Designing an antibody against Immunity protein 7

The target is Immunity protein 7 from Streptomycetaceae, possibly a single domain of it: MFEYHGWINVQESAGAGADDDDFDDGRLREIVEGIERRIREIDSPYLLDLRWMNGQVFVHVGGFPNHRDAEIVGFFQEIGERAPGSYGLLHVRDDEDPARENEVLVIRMVRGRVTEHSEPLLSPCIPLLEDQFEG

The starting antibody Fv, numbered sequentially along each chain, is: VH: EVQLVESGGGLVQPGGSLRLSCAASGFTFSSYIMTWVRQAPGKGLEWVSVIDTGGRTRYADSVKGRFTISRHNSKNTLFLQMNSLRAEDTAVYYCARLNEEGGMDVWGQGTTVTVSS VL: DIQMTQSPSSLSASVGDRVTITCRASQSVFFLLNWYQQKPGKAPKLLIFAADKLHTGAPSRFSGSGSGTDFTLTISSLQPEDFATYYCQQIDFKGRSTFGQGTKLEIK

Backbone model:
């Protein structure tokens, strides 16, 4: 099983939106057009969505396929490369990865750069704790 | 109820100044992008200016350098300072609120600005 | 600069007719396209936002469609109270916008 949930705040450059700047809109429009094209190409049966929310451009992803979806993980990184001001998180549970089968991986984007972290607050392997506790 | 009420319109000579106010009620003002839209007599709608929740501003080219949008979040008030007014600035001025997806979902009733000698 | 062109500039139709108004952008505005109704002497009212989402309180006979550069507002069965001027409006990612010239709808 491969479970993923994530979001990206899409920004064309670090410090984007500080000024009234018409050519900044042009660059962001190009990036968003590219993202829309990639979303159509991926044609995911799960959540893969781009929208404007309160003056921000967001991409949201979420799914639970039977096997690892390398295209979604690659897409997350691709957005960072296209939009180097972007921030976001992608939470992944992959029970087919022997190194990480019992943990939630957090893929963090800061200024378009992606790094991997372990989720410290949630484990996918604690489904019975609330039912079995006898003080 | 959600409501916007404009004030400050009037008759002014070319080159003069006016300050428009928009009083907001019934919603969390600081959470919304706010905008000014104008309509000259017998004409269509023209966007004037926008201010986002972080205070960043944008202007139509026709008013850039002459108009200043601002907001006072603790007073639930949006402002438009209009300087160097011209005859073509004659219009009804509306304030409006943007919903989360960019629709102007609440409008005031408008305030009339007439620039005439 | 993005130009928004509405067609037609005016039309007359009978109660019960299906009415279609179109809006074309000079370049892609994605789904960031809104429709407004304005009656004489009144502020505009939002009908449709994000190309196809019906605003709360707008009648279900109104619908929007399109993406990119070509958009359509449809009234499925025209009512007497739909006499108004209709505007399309694009909004960019920084909150700047452009309105179409308007379409005046007259009911026979």
């Amino acid at each position: 099983m491969f479970e993923y949930h994530g979001w990206i705040n899409v920004q064309e450059s670090a410090g984007a939106g500080a000024d009234d700047d018409d050519f900044d809109d042009g660059r962001l429009r190009e990036i968003v057009e590219g993202i829309e094209r990639r979303i159509r190409e991926i044609d995911s049966p799960y959540l893969l969505d781009l929208r404007w929310m309160n003056g921000q451009v967001f991409v949201h992803v979420g799914g639970f396929p039977n096997h690892r979806d390398a295209e979604i993980v690659g897409f997350f990184q691709e957005i960072g490369e296209r939009a180097p001001g972007s921030y976001g998180l992608l939470h992944v549970r992959d029970d087919e990865d022997p190194a990480r089968e019992n943990e939630v991986l957090v893929i963090r984007m800061v200024r378009g750069r992606v790094t991997e972290h372990s989720e410290p607050l949630l484990s996918p392997c604690i489904p019975l704790l609330e039912d079995q506790f006898e003080g | 109820e959600v409501q916007l009420v404009e004030s400050g319109g009037g008759l002014v000579q070319p080159g003069g100044s006016l300050r428009l106010s928009c009083a907001a009620s019934g919603f969390t003002f600081s959470s919304y992008i706010m905008t000014w839209v104008r309509q000259a007599p017998g004409k269509g709608l023209e966007w004037v200016s926008v201010i986002d929740t972080g205070g960043r501003t944008r202007y139509a080219d026709s008013v850039k350098g002459r108009f200043t949008i601002s907001r006072h979040n603790s007073k639930n008030t949006l402002f438009l300072q209009m300087n160097s007014l011209r005859a073509e600035d004659t219009a009804v001025y509306y304030c409006a609120r943007l919903n989360e997806e960019g629709g102007m979902d609440v409008w005031g009733q408008g305030t009339t600005v007439t620039v005439s000698s | 600069d993005i130009q928004m062109t509405q067609s037609p500039s005016s039309l007359s139709a009978s109660v019960g007719d299906r009415v279609t108004i179109t809006c074309r952008a000079s370049q892609s505005v994605f789904f960031l396209l809104n429709w407004y109704q304005q009656k004489p002497g009144k502020a505009p009212k939002l009908l449709i936002f994000a190309a196809d989402k019906l605003h709360t309180g707008a009648p279900s006979r109104f619908s929007g469609s399109g993406s990119g550069t070509d958009f359509t507002l449809t009234i499925s069965s025209l009512q007497p109270e739909d006499f108004a001027t209709y505007y399309c409006q694009q909004i960019d990612f920084k909150g700047r916008s452009t309105f179409g010239q308007g379409t005046k709808l007259e009911i026979k």

Every statement about binding is a prediction drawn from modeled interfaces, so structures and outcomes alike are computed, not measured.

Step 1. How does the starting design respond to heavy-chain I33Y in CDR-H1 and E100F in CDR-H3?

Prediction: The variant comes out behind. Ile33 rests against target Trp52 and Asn54, whereas Tyr33 touches only Asn54. Phe100 keeps the glutamate's packing and backbone hydrogen bond with Asn54. Losing the tryptophan contact may matter, but neither mutation is tested alone.

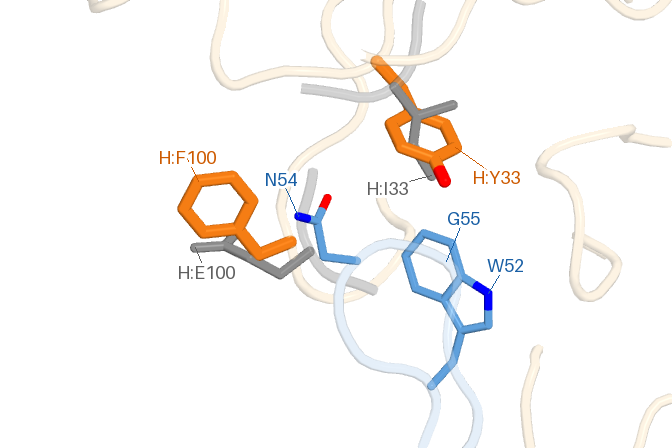
Heavy-chain I33Y and E100F near target Trp52, Asn54 and Gly55, with old side chains gray, new ones orange and target residues blue. Throughout, dashed lines are the polar contacts of just the one model drawn; the discussion ignores those that don't recur across predictions.

Step 2. What happens with heavy-chain R56E in CDR-H2 and N99K in CDR-H3?

Prediction: This pair falls far behind, with no reliable bound arrangement. In the incumbent, the best design so far, Arg56 hydrogen-bonds to the backbone of target Gly17, while Asn99 only grazes Trp52 and Asn54. Glutamate cannot donate that bond and may be repelled by the acidic stretch following Gly17, though the lysine could also be responsible.

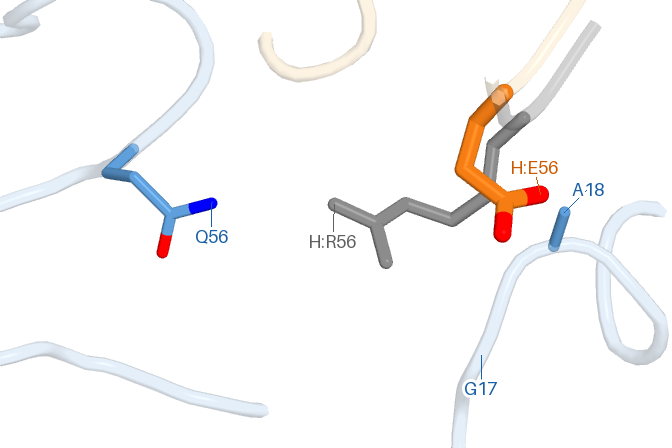
Heavy-chain R56E beside target Gly17, Ala18 and Gln56.

Step 3. What follows from light-chain F30I in CDR-L1 and F93L in CDR-L3?

Prediction: The variant comes out ahead and becomes the incumbent. Ile30 still lies against target helix residues Arg29, Val32 and Glu33, but not Glu36. Leu93 keeps Leu28, Arg29 and Val32, giving up Val57 and both packing and a backbone hydrogen bond with Trp52.

Elsewhere, light-chain Phe31 gains target Val32 and Val57, and heavy-chain Leu98 gains Trp52 as heavy-chain Ile33 loses its contacts. Light-chain Lys53 also leaves the like-charged target Arg51. The smaller side chains may let their neighbors settle onto this hydrophobic patch.

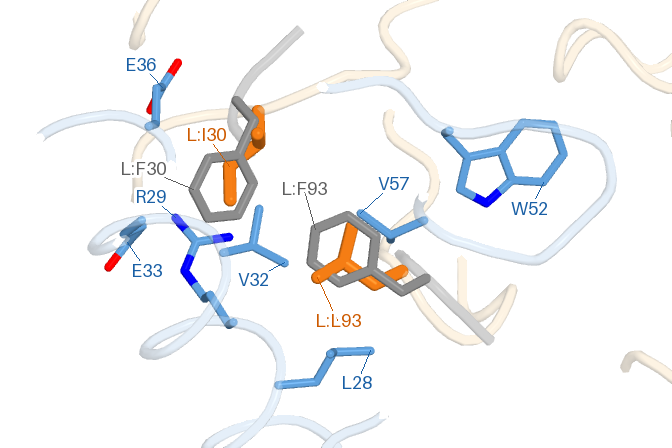
Light-chain F30I and F93L with target Leu28, Arg29, Val32, Glu33, Glu36, Trp52 and Val57.

Step 4. How do heavy-chain G55R in CDR-H2 and light-chain F31D in CDR-L1 fare?

Prediction: The design drops behind the incumbent. Heavy-chain position 55 makes no lasting contact either way. Light-chain Phe31 covers target Val32, Leu50, Arg51, Trp52 and Val57, and Asp31 holds none of them. Replacing a ring with a short, charged group on a largely nonpolar surface is the likelier cause.

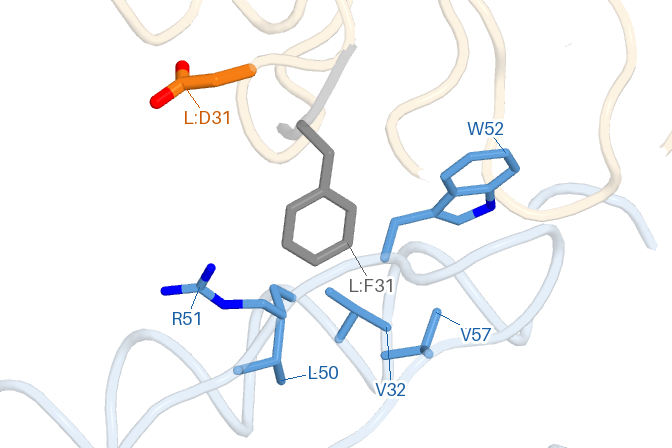
Light-chain F31D facing target Val32, Leu50, Arg51, Trp52 and Val57.

Step 5. What does light-chain K94S in CDR-L3 do?

Prediction: The two designs are about level. Lys94 forms a salt bridge with target Glu12 and leans on Asp25 and Leu28, while Ser94 touches Phe23 and Asp25. The bridge appears dispensable, or the new contact offsets its loss. Lysine stays.

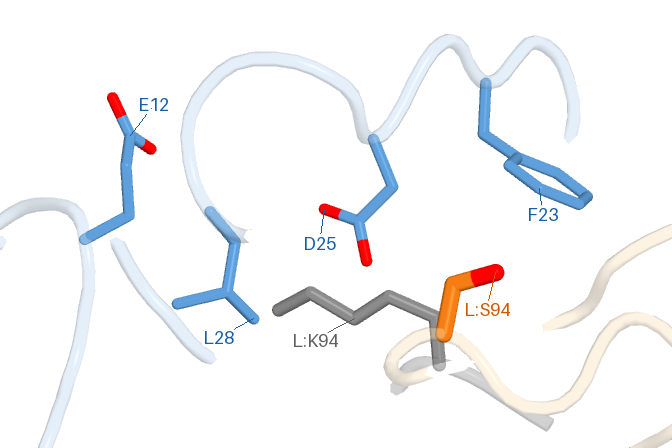
Light-chain K94S among target Glu12, Phe23, Asp25 and Leu28.

Step 6. What is the effect of heavy-chain G102L in CDR-H3?

Prediction: It lands far behind, and the complex cannot be modeled with confidence. Gly102 only brushes target Trp52. Leucine may not fit there, or the loop may need a backbone shape that glycine alone adopts easily.

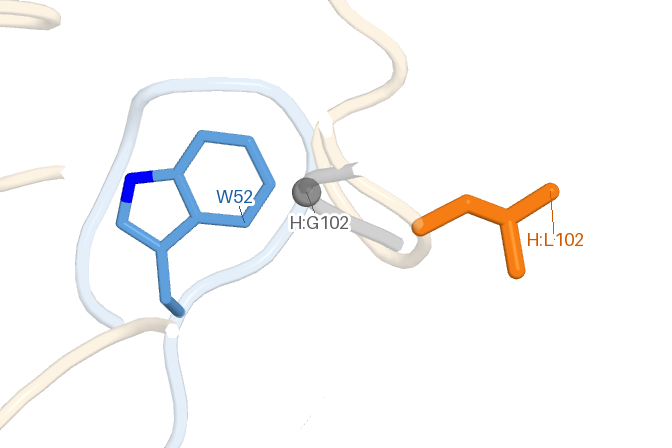
Heavy-chain G102L near target Trp52, with the variant laid onto the earlier design's pose.

Step 7. What if heavy-chain G102L is combined with E100N in the same loop?

Prediction: The result again trails by a wide margin, without a dependable pose. The incumbent's Glu100 packs against target Asn54 and hydrogen-bonds to it backbone to backbone. Since G102L alone does similar damage, little can be learned about the asparagine.

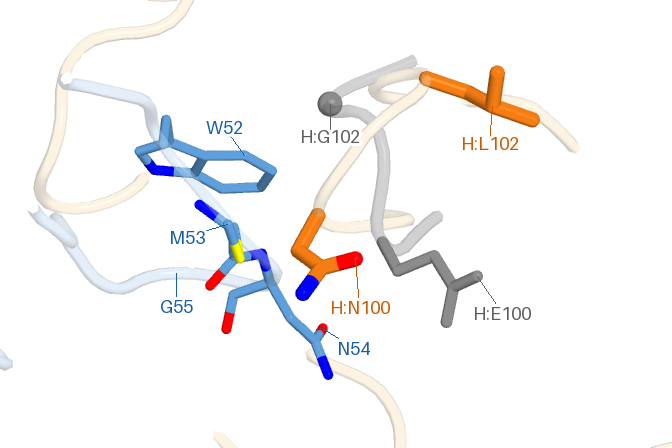
Heavy-chain E100N and G102L laid onto the earlier design's pose, beside target Trp52 through Gly55.

Step 8. Where do light-chain L32F in CDR-L1 and R96I in CDR-L3 leave the design?

Prediction: They leave it far behind, with its placement on the target uncertain. Leu32 sits against target Trp52, where a bulkier ring might crowd the fit. Arg96 has no persistent target contact in the incumbent but could support its own loop, so either mutation may be responsible.

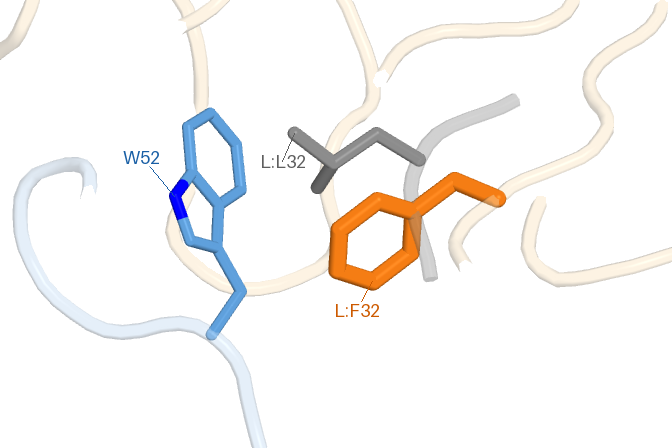
Light-chain L32F next to target Trp52.

Step 9. How does heavy-chain R58H in CDR-H2 compare?

Prediction: Histidine comes out behind. Arg58 reaches target Asp20, and His58 holds no regular contact. Light-chain Arg96 gains a salt bridge with target Asp25, but light-chain Lys94 loses Glu12 and Leu28. A long, positive side chain seems to suit this acidic region better than a shorter, mostly neutral one.

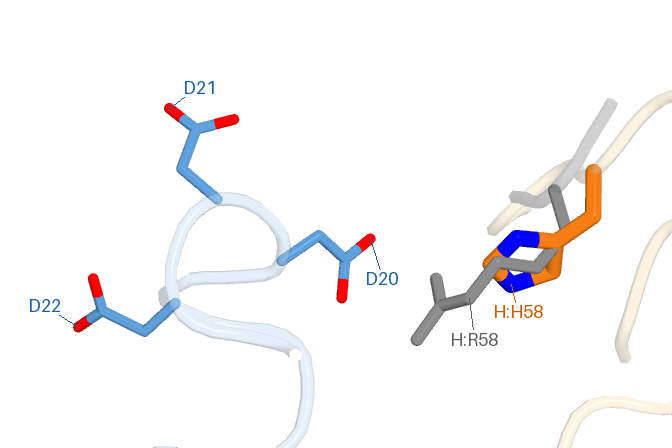
Heavy-chain R58H near target Asp20, Asp21 and Asp22.

Step 10. What comes of light-chain S28H and L32D, both in CDR-L1?

Prediction: The variant finishes far behind. His28 keeps the serine's backbone hydrogen bond to target Arg29 and adds packing and a hydrogen bond with Glu36. Asp32, however, scarcely reaches Trp52, and heavy-chain Leu98 loses that residue too, although heavy-chain Ile33 regains it. A carboxylate replacing leucine beside the tryptophan plausibly outweighs the new polar contacts, but its effect is not isolated.

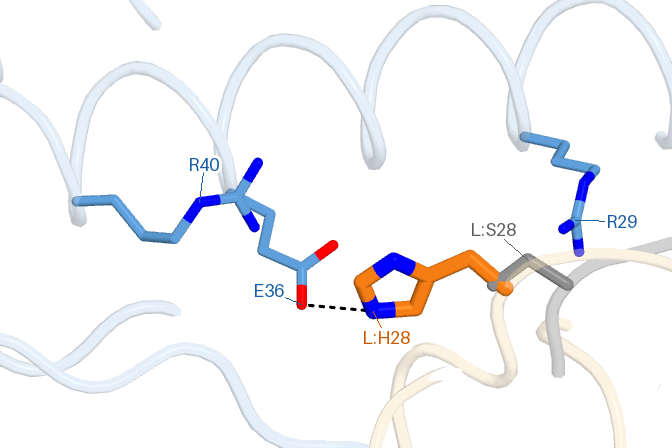
Light-chain S28H with target Arg29, Glu36 and Arg40.

Step 11. What about light-chain I30Y in CDR-L1?

Prediction: Tyrosine puts the design far behind. It keeps isoleucine's contacts with target Arg29, Val32 and Glu33, reaches Glu36 and hydrogen-bonds to Glu33. Yet neighboring light-chain Phe31 loses target Trp52 and Val57. The larger residue may hold the loop away from the hydrophobic patch, costing more than its added contacts supply.

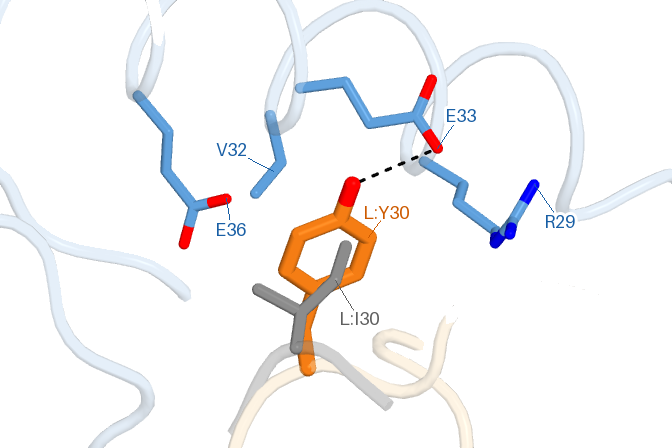
Light-chain I30Y against target Arg29, Val32, Glu33 and Glu36.

Step 12. How does light-chain K94R in CDR-L3 perform?

Prediction: Arginine pulls ahead, making this the new incumbent. It retains the salt bridge with target Glu12 and the Leu28 contact, trades Asp25 for Phe23, and hydrogen-bonds to the backbones of Val10 and Gly55. Heavy-chain Arg56 also gains target Phe23, and heavy-chain Arg58 bridges to Asp25. Since serine and lysine perform alike, the advantage probably lies less in charge than in the guanidinium group's ability to link separate target loops.

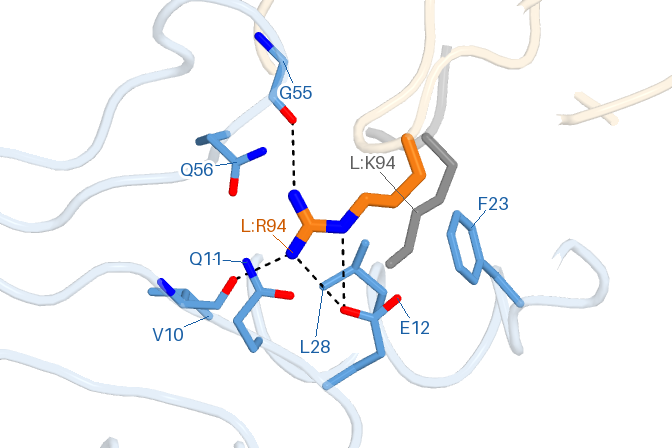
Light-chain K94R amid target Val10, Gln11, Glu12, Phe23, Leu28, Gly55 and Gln56.

Step 13. What results from light-chain Q27D and S28W in CDR-L1?

Prediction: The variant roughly ties, and the incumbent stays. Asp27 turns glutamine's hydrogen bond with target Arg29 into a salt bridge. Trp28 keeps the backbone bond to Arg29, which needs no particular side chain, and adds nothing further.

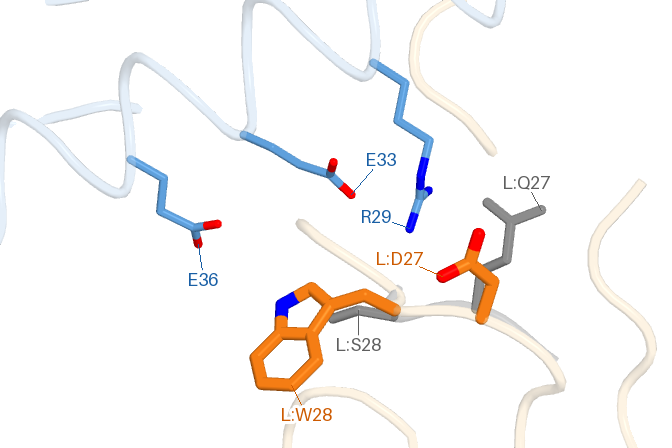
Light-chain Q27D and S28W near target Arg29, Glu33 and Glu36.

Step 14. How does the incumbent take heavy-chain E100L with G102L in CDR-H3?

Prediction: It slips far behind, and no convincing complex emerges. The mutations replace Glu100, which contacts target Asn54, and the glycine beside Trp52. Every variant carrying G102L behaves this way, so Leu100 cannot be judged separately.

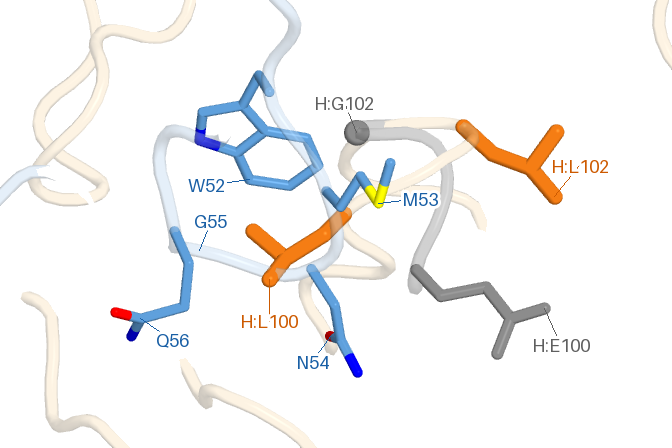
Heavy-chain E100L and G102L laid onto the earlier design's pose, near target Trp52 through Gln56.

Step 15. What does light-chain D52S in CDR-L2 bring?

Prediction: The standing is essentially unchanged. Neither aspartate nor serine stays in touch with the target, consistent with a position outside the interface. Aspartate is kept.

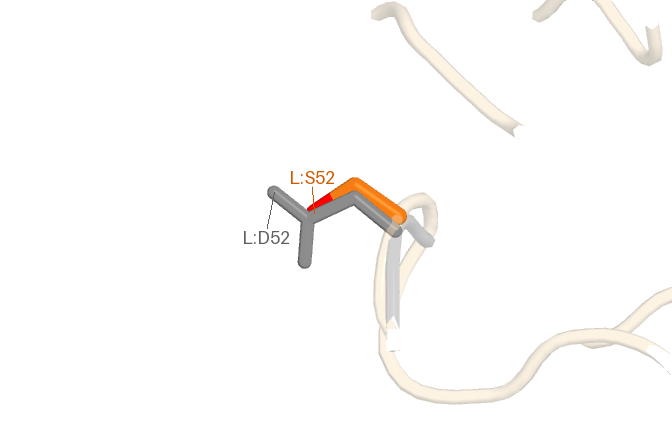
Light-chain D52S, with no target residue close enough to be drawn.

Step 16. What happens with light-chain I30L in CDR-L1 and D92E in CDR-L3?

Prediction: The pair comes out ahead and is kept. Leu30 touches target Arg29 and Val32, as Ile30 does in the incumbent, and Glu92 remains near the like-charged Asp25. Light-chain Leu93 gains a backbone hydrogen bond with target Trp52, while light-chain Gln27 loses its bond to Arg29 and light-chain Phe31 loses Val57. These shifts do not clearly explain the gain, and neither mutation can be credited alone.

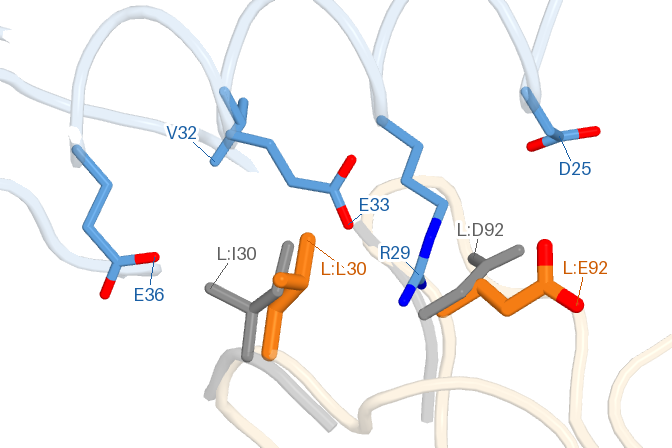
Light-chain I30L and D92E with target Asp25, Arg29, Val32, Glu33 and Glu36.

This last variant is the best overall, far ahead of the start in the prediction and with a confidently modeled interface. It differs from the start by light-chain F30L, D92E, F93L and K94R: VH: EVQLVESGGGLVQPGGSLRLSCAASGFTFSSYIMTWVRQAPGKGLEWVSVIDTGGRTRYADSVKGRFTISRHNSKNTLFLQMNSLRAEDTAVYYCARLNEEGGMDVWGQGTTVTVSS VL: DIQMTQSPSSLSASVGDRVTITCRASQSVLFLLNWYQQKPGKAPKLLIFAADKLHTGAPSRFSGSGSGTDFTLTISSLQPEDFATYYCQQIELRGRSTFGQGTKLEIK

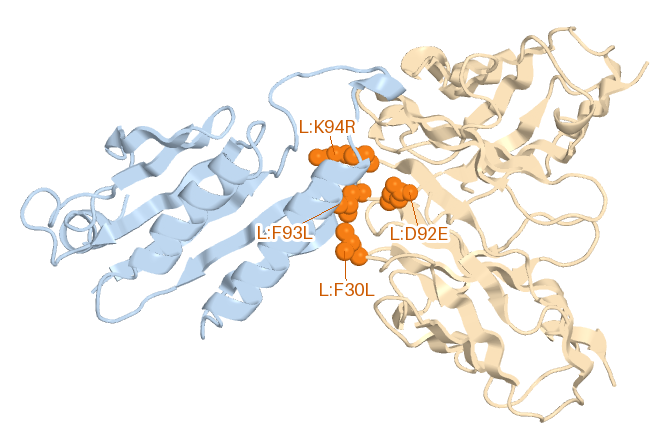
The whole final complex, with the target pale blue, the antibody pale orange and side chains that differ from the start as orange spheres.

What does this target want from a binder? The predictions favor close nonpolar packing over its helix residues Leu28 and Val32 and its strand residues Leu50, Trp52 and Val57. The best design supplies leucines at light-chain 30, 32 and 93 and heavy-chain 98, with phenylalanine at light-chain 31.

Around that patch, the predictions favor long, positive side chains. Light-chain Arg94 engages target Glu12 and nearby loop backbones, while heavy-chain Arg56, Arg58 and framework Lys64 meet the acidic region from Gly17 to Asp25. Backbone hydrogen bonds tie heavy-chain Glu100 to target Asn54 and light-chain Ser28 to target Arg29.

The clearest things to avoid are leucine in place of heavy-chain Gly102, tyrosine at light-chain 30 and histidine at heavy-chain 58. Acidic residues at light-chain 31 or 32 or heavy-chain 56 also look unfavorable, though each appears only alongside another mutation. Added contacts are not enough in these predictions if they disturb the packing around target Trp52.